# Minibinder design against a bacterial FeS cluster biogenesis domain-containing protein

Target, a bacterial FeS cluster biogenesis domain-containing protein: MSIEGQITAIEVTPEASMKLRELTADDPKRAVLRLYVAGRSCCSYFYGLAFDEKADDADAISEVAGLRVAIDPQSRPYCDGAKIEWVDGPEGTGFLVRNPSMSGTCGCSG

Starting 80-residue minibinder: QRYDRASAYYELGDALVRAAEAETPEAARRVLEEAVRRFRERMGGRIRDVIFTFHPRSGQAEAVLDFLRRQPGFIVYRLN

All structures were computed, and every statement about binding was inferred from them rather than measured.

## Round 1: Gly13His

Gly13His, in the binder's first helix, was predicted to improve binding. Glycine had only grazed the target's Ala38, whereas histidine packed against Ala38 and Tyr36 and hydrogen-bonded to the latter. A polar ring probably suited the tyrosine by offering both surface and a bonding partner. This design became the current lead.

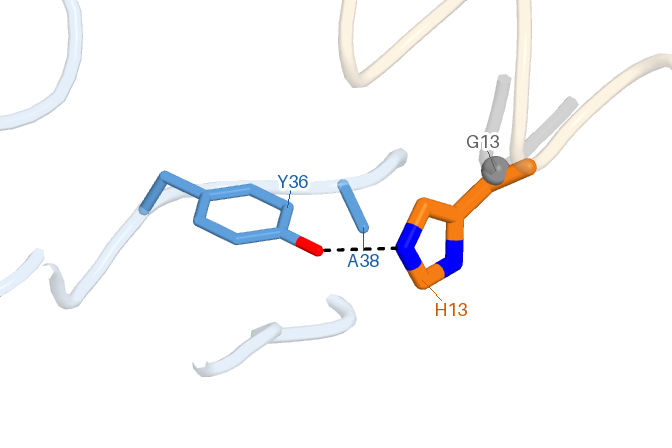
Gly13His beside target Tyr36 and Ala38, with the old side chain in gray, the new one in orange and target residues in blue. Each close-up shows one of several predicted models, with close polar atoms joined by dashes; a bond that most other predictions lack is treated as absent in the text.

## Round 2: Val50Glu

With Val50Glu, in the binder's first strand, predicted affinity was far lower. Valine had lightly brushed target Tyr36, Leu49 and Ala50. Glutamate hydrogen-bonded to Tyr36, but binder His13 lost its hold on that residue, suggesting that the new charge disrupted a better arrangement.

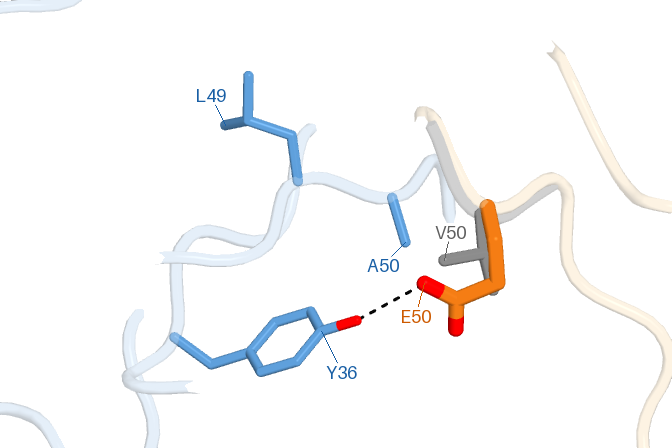
Val50Glu with target Tyr36, Leu49 and Ala50.

## Round 3: His13Phe

His13Phe weakened the modelled interaction. Phenylalanine still lay against target Ala38 and reached Phe46, but both the packing and the hydrogen bond with Tyr36 disappeared. Histidine's value therefore seemed to depend on its polar nitrogens as well as its ring.

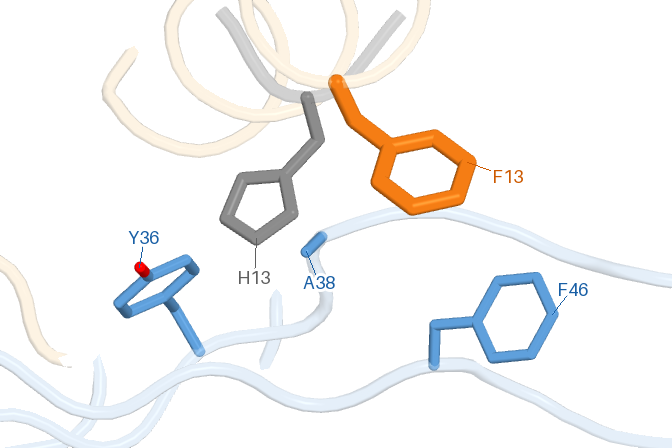
His13Phe with target Tyr36, Ala38 and Phe46.

## Round 4: Tyr9Val

Tyr9Val, in the first helix, was predicted to be very damaging. Tyrosine had spanned target Arg34, Tyr36 and Ala50, while valine met only Tyr36. The short, branched side chain probably could not cover this surface as a broad ring did.

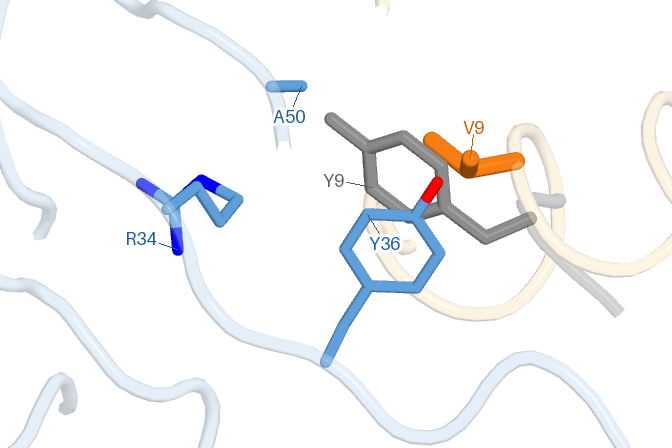
Tyr9Val with target Arg34, Tyr36 and Ala50.

## Round 5: Tyr77Ser

The modelled interaction became much weaker with Tyr77Ser, in the binder's second strand. Tyrosine had rested against target Trp86, Thr93, Gly94 and Phe95. Serine kept Gly94 and hydrogen-bonded to the Phe95 backbone, which apparently could not replace the ring's packing. Binder His13 also lost touch with target Tyr36.

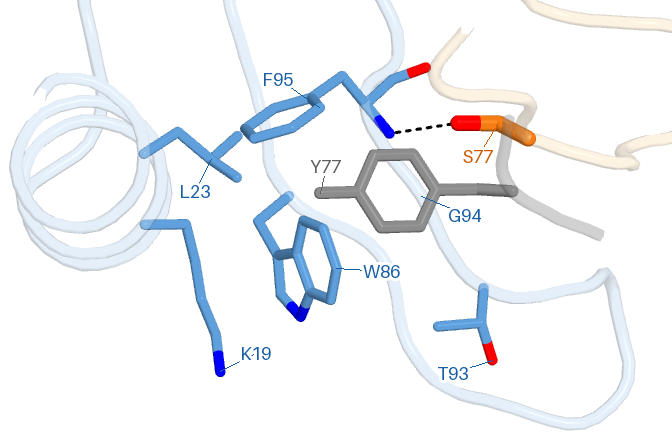
Tyr77Ser with target residues including Trp86, Thr93, Gly94 and Phe95.

## Round 6: Asp49Asn

Asp49Asn, in the loop before the first strand, lowered predicted affinity. Asparagine preserved the packing and backbone hydrogen bond with target Phe51, but the salt bridge to Arg30 gave way to a hydrogen bond and packing. Since the side chains are alike in shape, the lost negative charge was the likely cause.

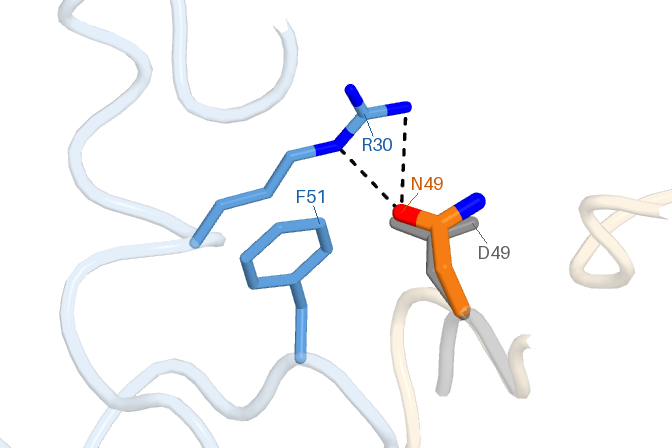
Asp49Asn with target Arg30 and Phe51.

## Round 7: Ile47Ala

Ile47Ala, in the same loop, was predicted to be advantageous. Neither isoleucine in the current lead nor its replacement touched the target consistently, so direct contacts did not explain the gain. Nearby binder Asp49 now packed against target Arg30, perhaps because the loop settled differently. The substitution joined His13 in the current lead.

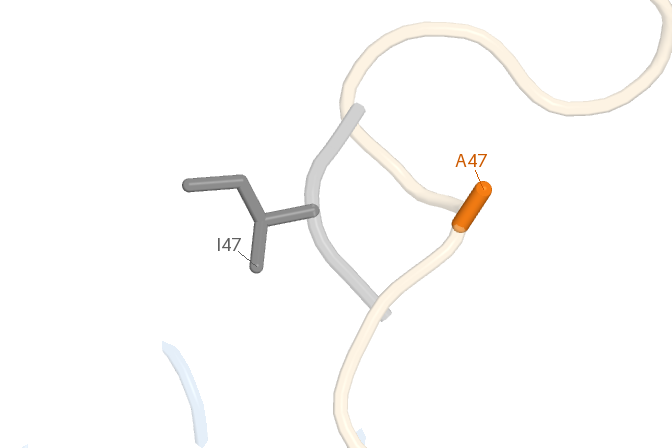
Ile47Ala, with the old binder laid onto the new pose and no target residue near enough to draw.

## Round 8: Tyr10Phe

Predicted affinity was essentially unchanged by Tyr10Phe, in the first helix. Both rings lay against target Ala38 and Gly39, suggesting that the hydroxyl contributed little. The current lead kept tyrosine.

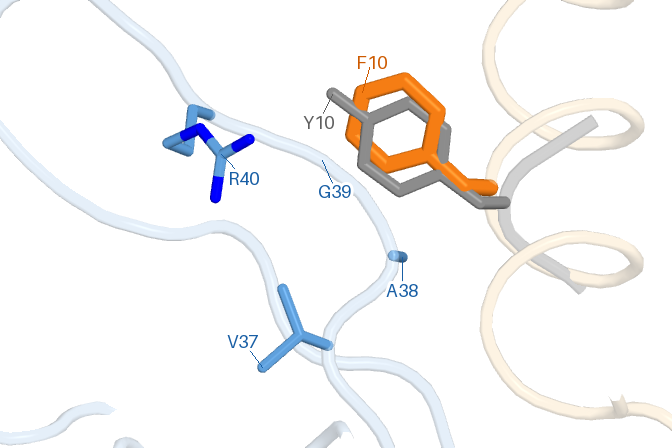
Tyr10Phe with target Val37, Ala38, Gly39 and Arg40.

## Round 9: Arg78Leu

Arg78Leu, in the second strand, was predicted to impair binding. Both residues made the same backbone hydrogen bond to target Thr93, leaving no direct explanation. The effect may have been indirect, as binder Asn80 lost its hydrogen bond to the target's Pro90 backbone and its packing against Glu91.

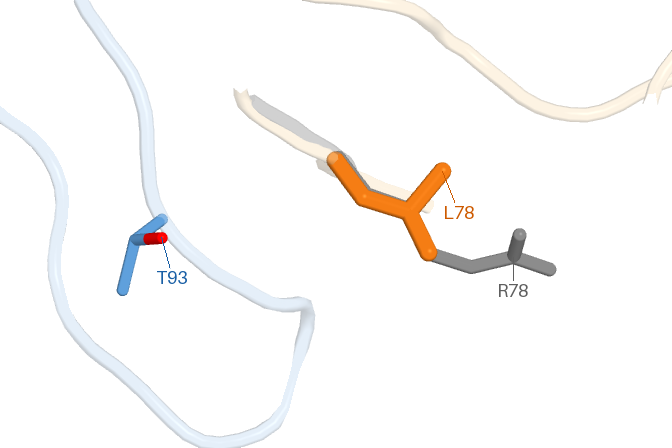
Arg78Leu with target Thr93.

## Round 10: Val17Arg

Val17Arg, in the first helix, strengthened the modelled interaction. Valine had made no lasting contact with the target, but arginine hydrogen-bonded to the backbone of Ala38. Its length and hydrogen-bond donors probably let it bridge a gap that valine could not. Arg17 was carried into the current lead alongside His13 and Ala47.

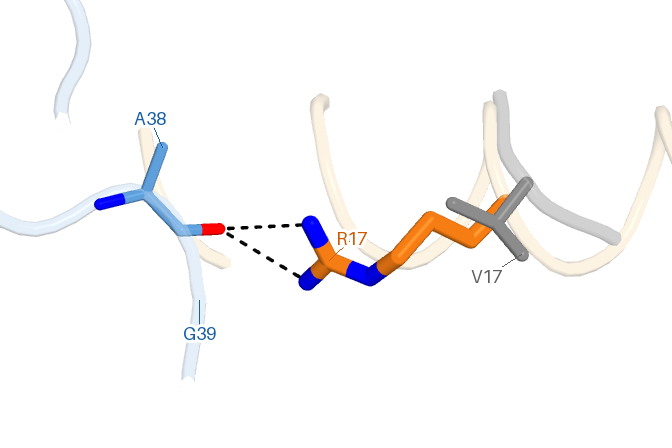
Val17Arg with target Ala38 and Gly39.

## Round 11: Arg46Ser

Predicted affinity fell with Arg46Ser, in the binder's loop. Arginine had formed salt bridges with target Asp52 and Asp56, packed against Glu53 and Lys54, and hydrogen-bonded to the Lys54 backbone. Serine only skimmed Glu53. This acidic stretch appeared to favor a long, positive side chain, despite the like charges of target Arg34 and Lys54 nearby.

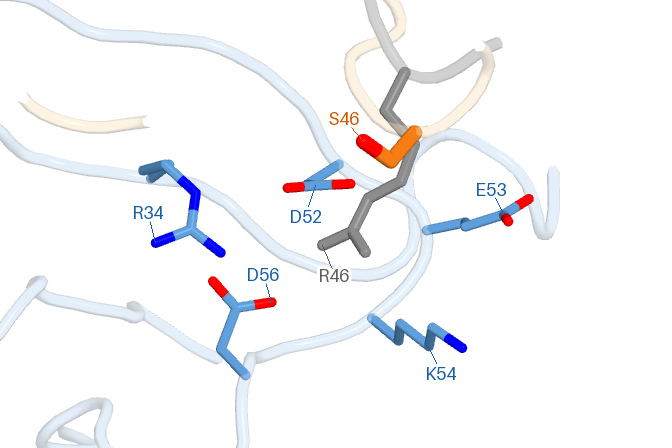
Arg46Ser with target Arg34, Asp52, Glu53, Lys54 and Asp56.

## Round 12: Tyr77Gln

Tyr77Gln was predicted to impair binding severely. Glutamine kept contact with target Gly94 and Phe95 and hydrogen-bonded to the Phe95 backbone, but, like serine, it missed Trp86 and Thr93. Together, the substitutions suggested that this partly aromatic patch needed a large ring more than a backbone hydrogen bond.

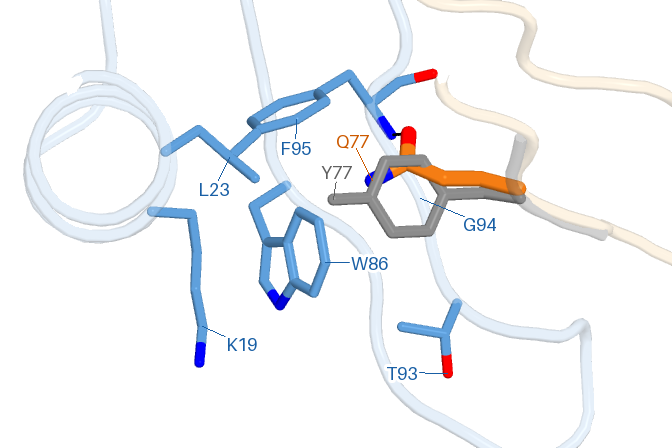
Tyr77Gln with target residues including Trp86, Thr93, Gly94 and Phe95.

## Round 13: Asp49Ile

Asp49Ile made the modelled interaction weaker. Isoleucine still packed against target Arg30 and Phe51 and kept the backbone hydrogen bond to Phe51, but it could not form the salt bridge to Arg30. As with asparagine, removing the charge was the probable cost.

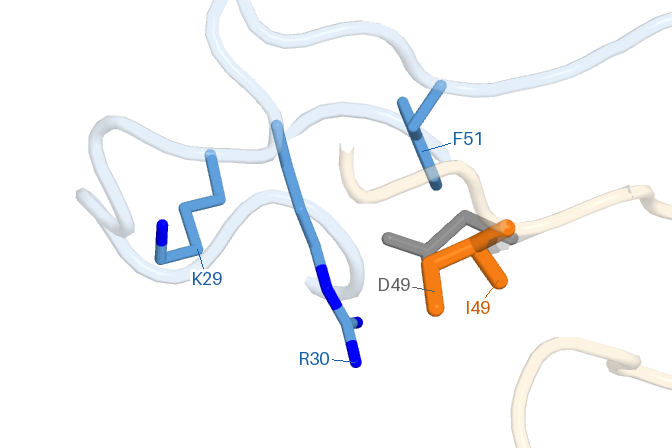
Asp49Ile with target Lys29, Arg30 and Phe51.

## Round 14: Leu79His

Leu79His, in the second strand, was predicted to be damaging. Leucine had touched only target Gly92, and histidine added Val87 and Glu91. However, binder Asn80 lost its hydrogen bond to the target's Pro90 backbone, and binder Thr53 stopped packing against target Phe95. The ring may have gained its contacts at its neighbors' expense.

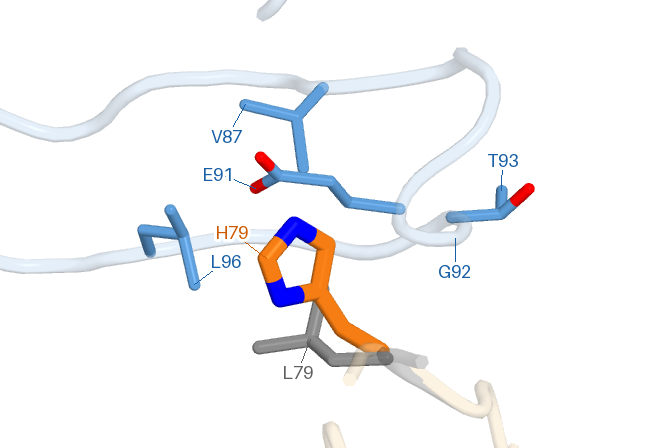
Leu79His with target Val87, Glu91, Gly92, Thr93 and Leu96.

## Round 15: Val50Ala

Val50Ala gave a lower predicted affinity. Alanine still brushed target Leu49 and Ala50 but no longer Tyr36, and binder Asp49 stopped packing against target Arg30. Valine favors strands more than alanine or glutamate does, so it may have mattered by supporting the binder's local structure.

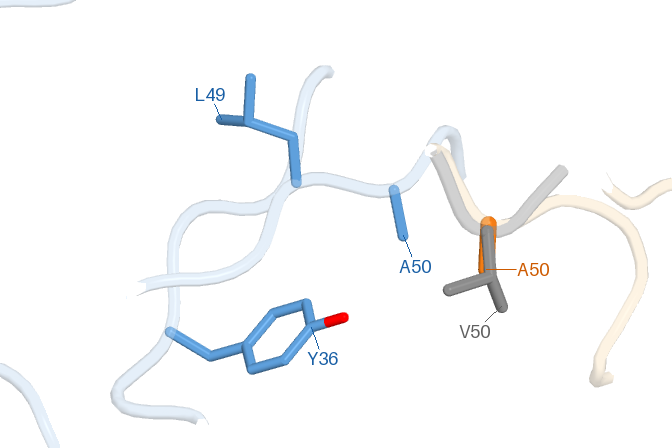
Val50Ala with target Tyr36, Leu49 and Ala50.

## Round 16: Tyr10Trp

The modelled interaction weakened with Tyr10Trp. Tryptophan lay against target Val37, Ala38 and Gly39, just as tyrosine did in the current lead, so the contacts gave no clear reason. Because phenylalanine had been tolerated, the bulkier indole may simply have fitted less well.

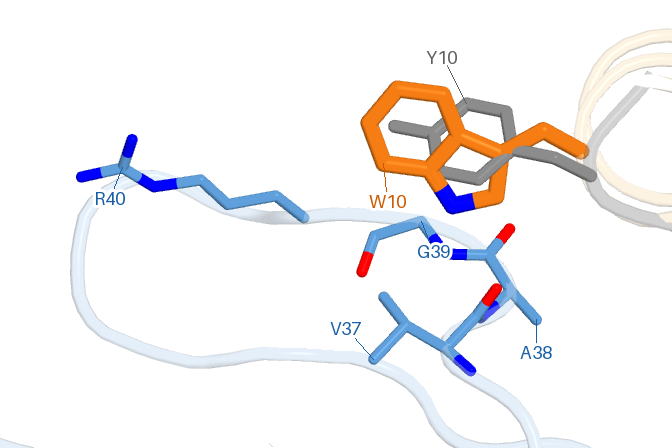
Tyr10Trp with target Val37, Ala38, Gly39 and Arg40.

## Final design: Gly13His, Val17Arg and Ile47Ala

The best design came from round 10. It was predicted to bind far better than the starting minibinder, and its interface was modelled with confidence.

Final sequence: QRYDRASAYYELHDALRRAAEAETPEAARRVLEEAVRRFRERMGGRARDVIFTFHPRSGQAEAVLDFLRRQPGFIVYRLN

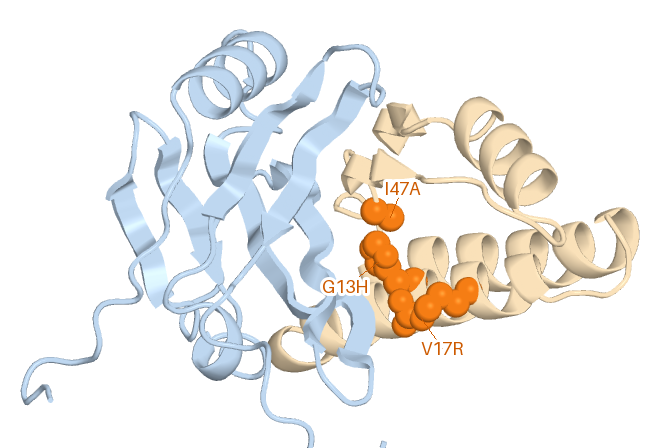
The final complex, with the target in pale blue, the binder in pale orange and the side chains that differ from the start as orange spheres.

## What the predictions favor for this target

The predictions favored aromatic packing at binder Tyr9, over target Arg34, Tyr36 and Ala50, and at binder Tyr77, against target Trp86 and Thr93 to Phe95. Smaller, nonaromatic replacements at either site caused large losses in predicted affinity. Elsewhere on the first helix, the models preferred tyrosine or phenylalanine to tryptophan at position 10, histidine at 13 to bond with target Tyr36, and arginine at 17 to reach the target's Ala38 backbone.

In the binder's loop, the predictions favored matched charges: Arg46 facing target Asp52 and Asp56, and Asp49 facing target Arg30. Alanine was preferred to isoleucine at position 47.

Backbone hydrogen bonds joined binder Asp49, Ile51, Arg78 and Asn80 to target Phe51, Leu49, Thr93 and Glu91, respectively. Binder Ile51, Thr53 and Ile75 added packing around target Phe51 and Phe95, although they were never varied. Binder Val50, Arg78 and Leu79 were best kept despite little side-chain contact, and the predictions weighed especially against glutamate at position 50. Substitutions that added a contact while costing established ones often lowered predicted affinity.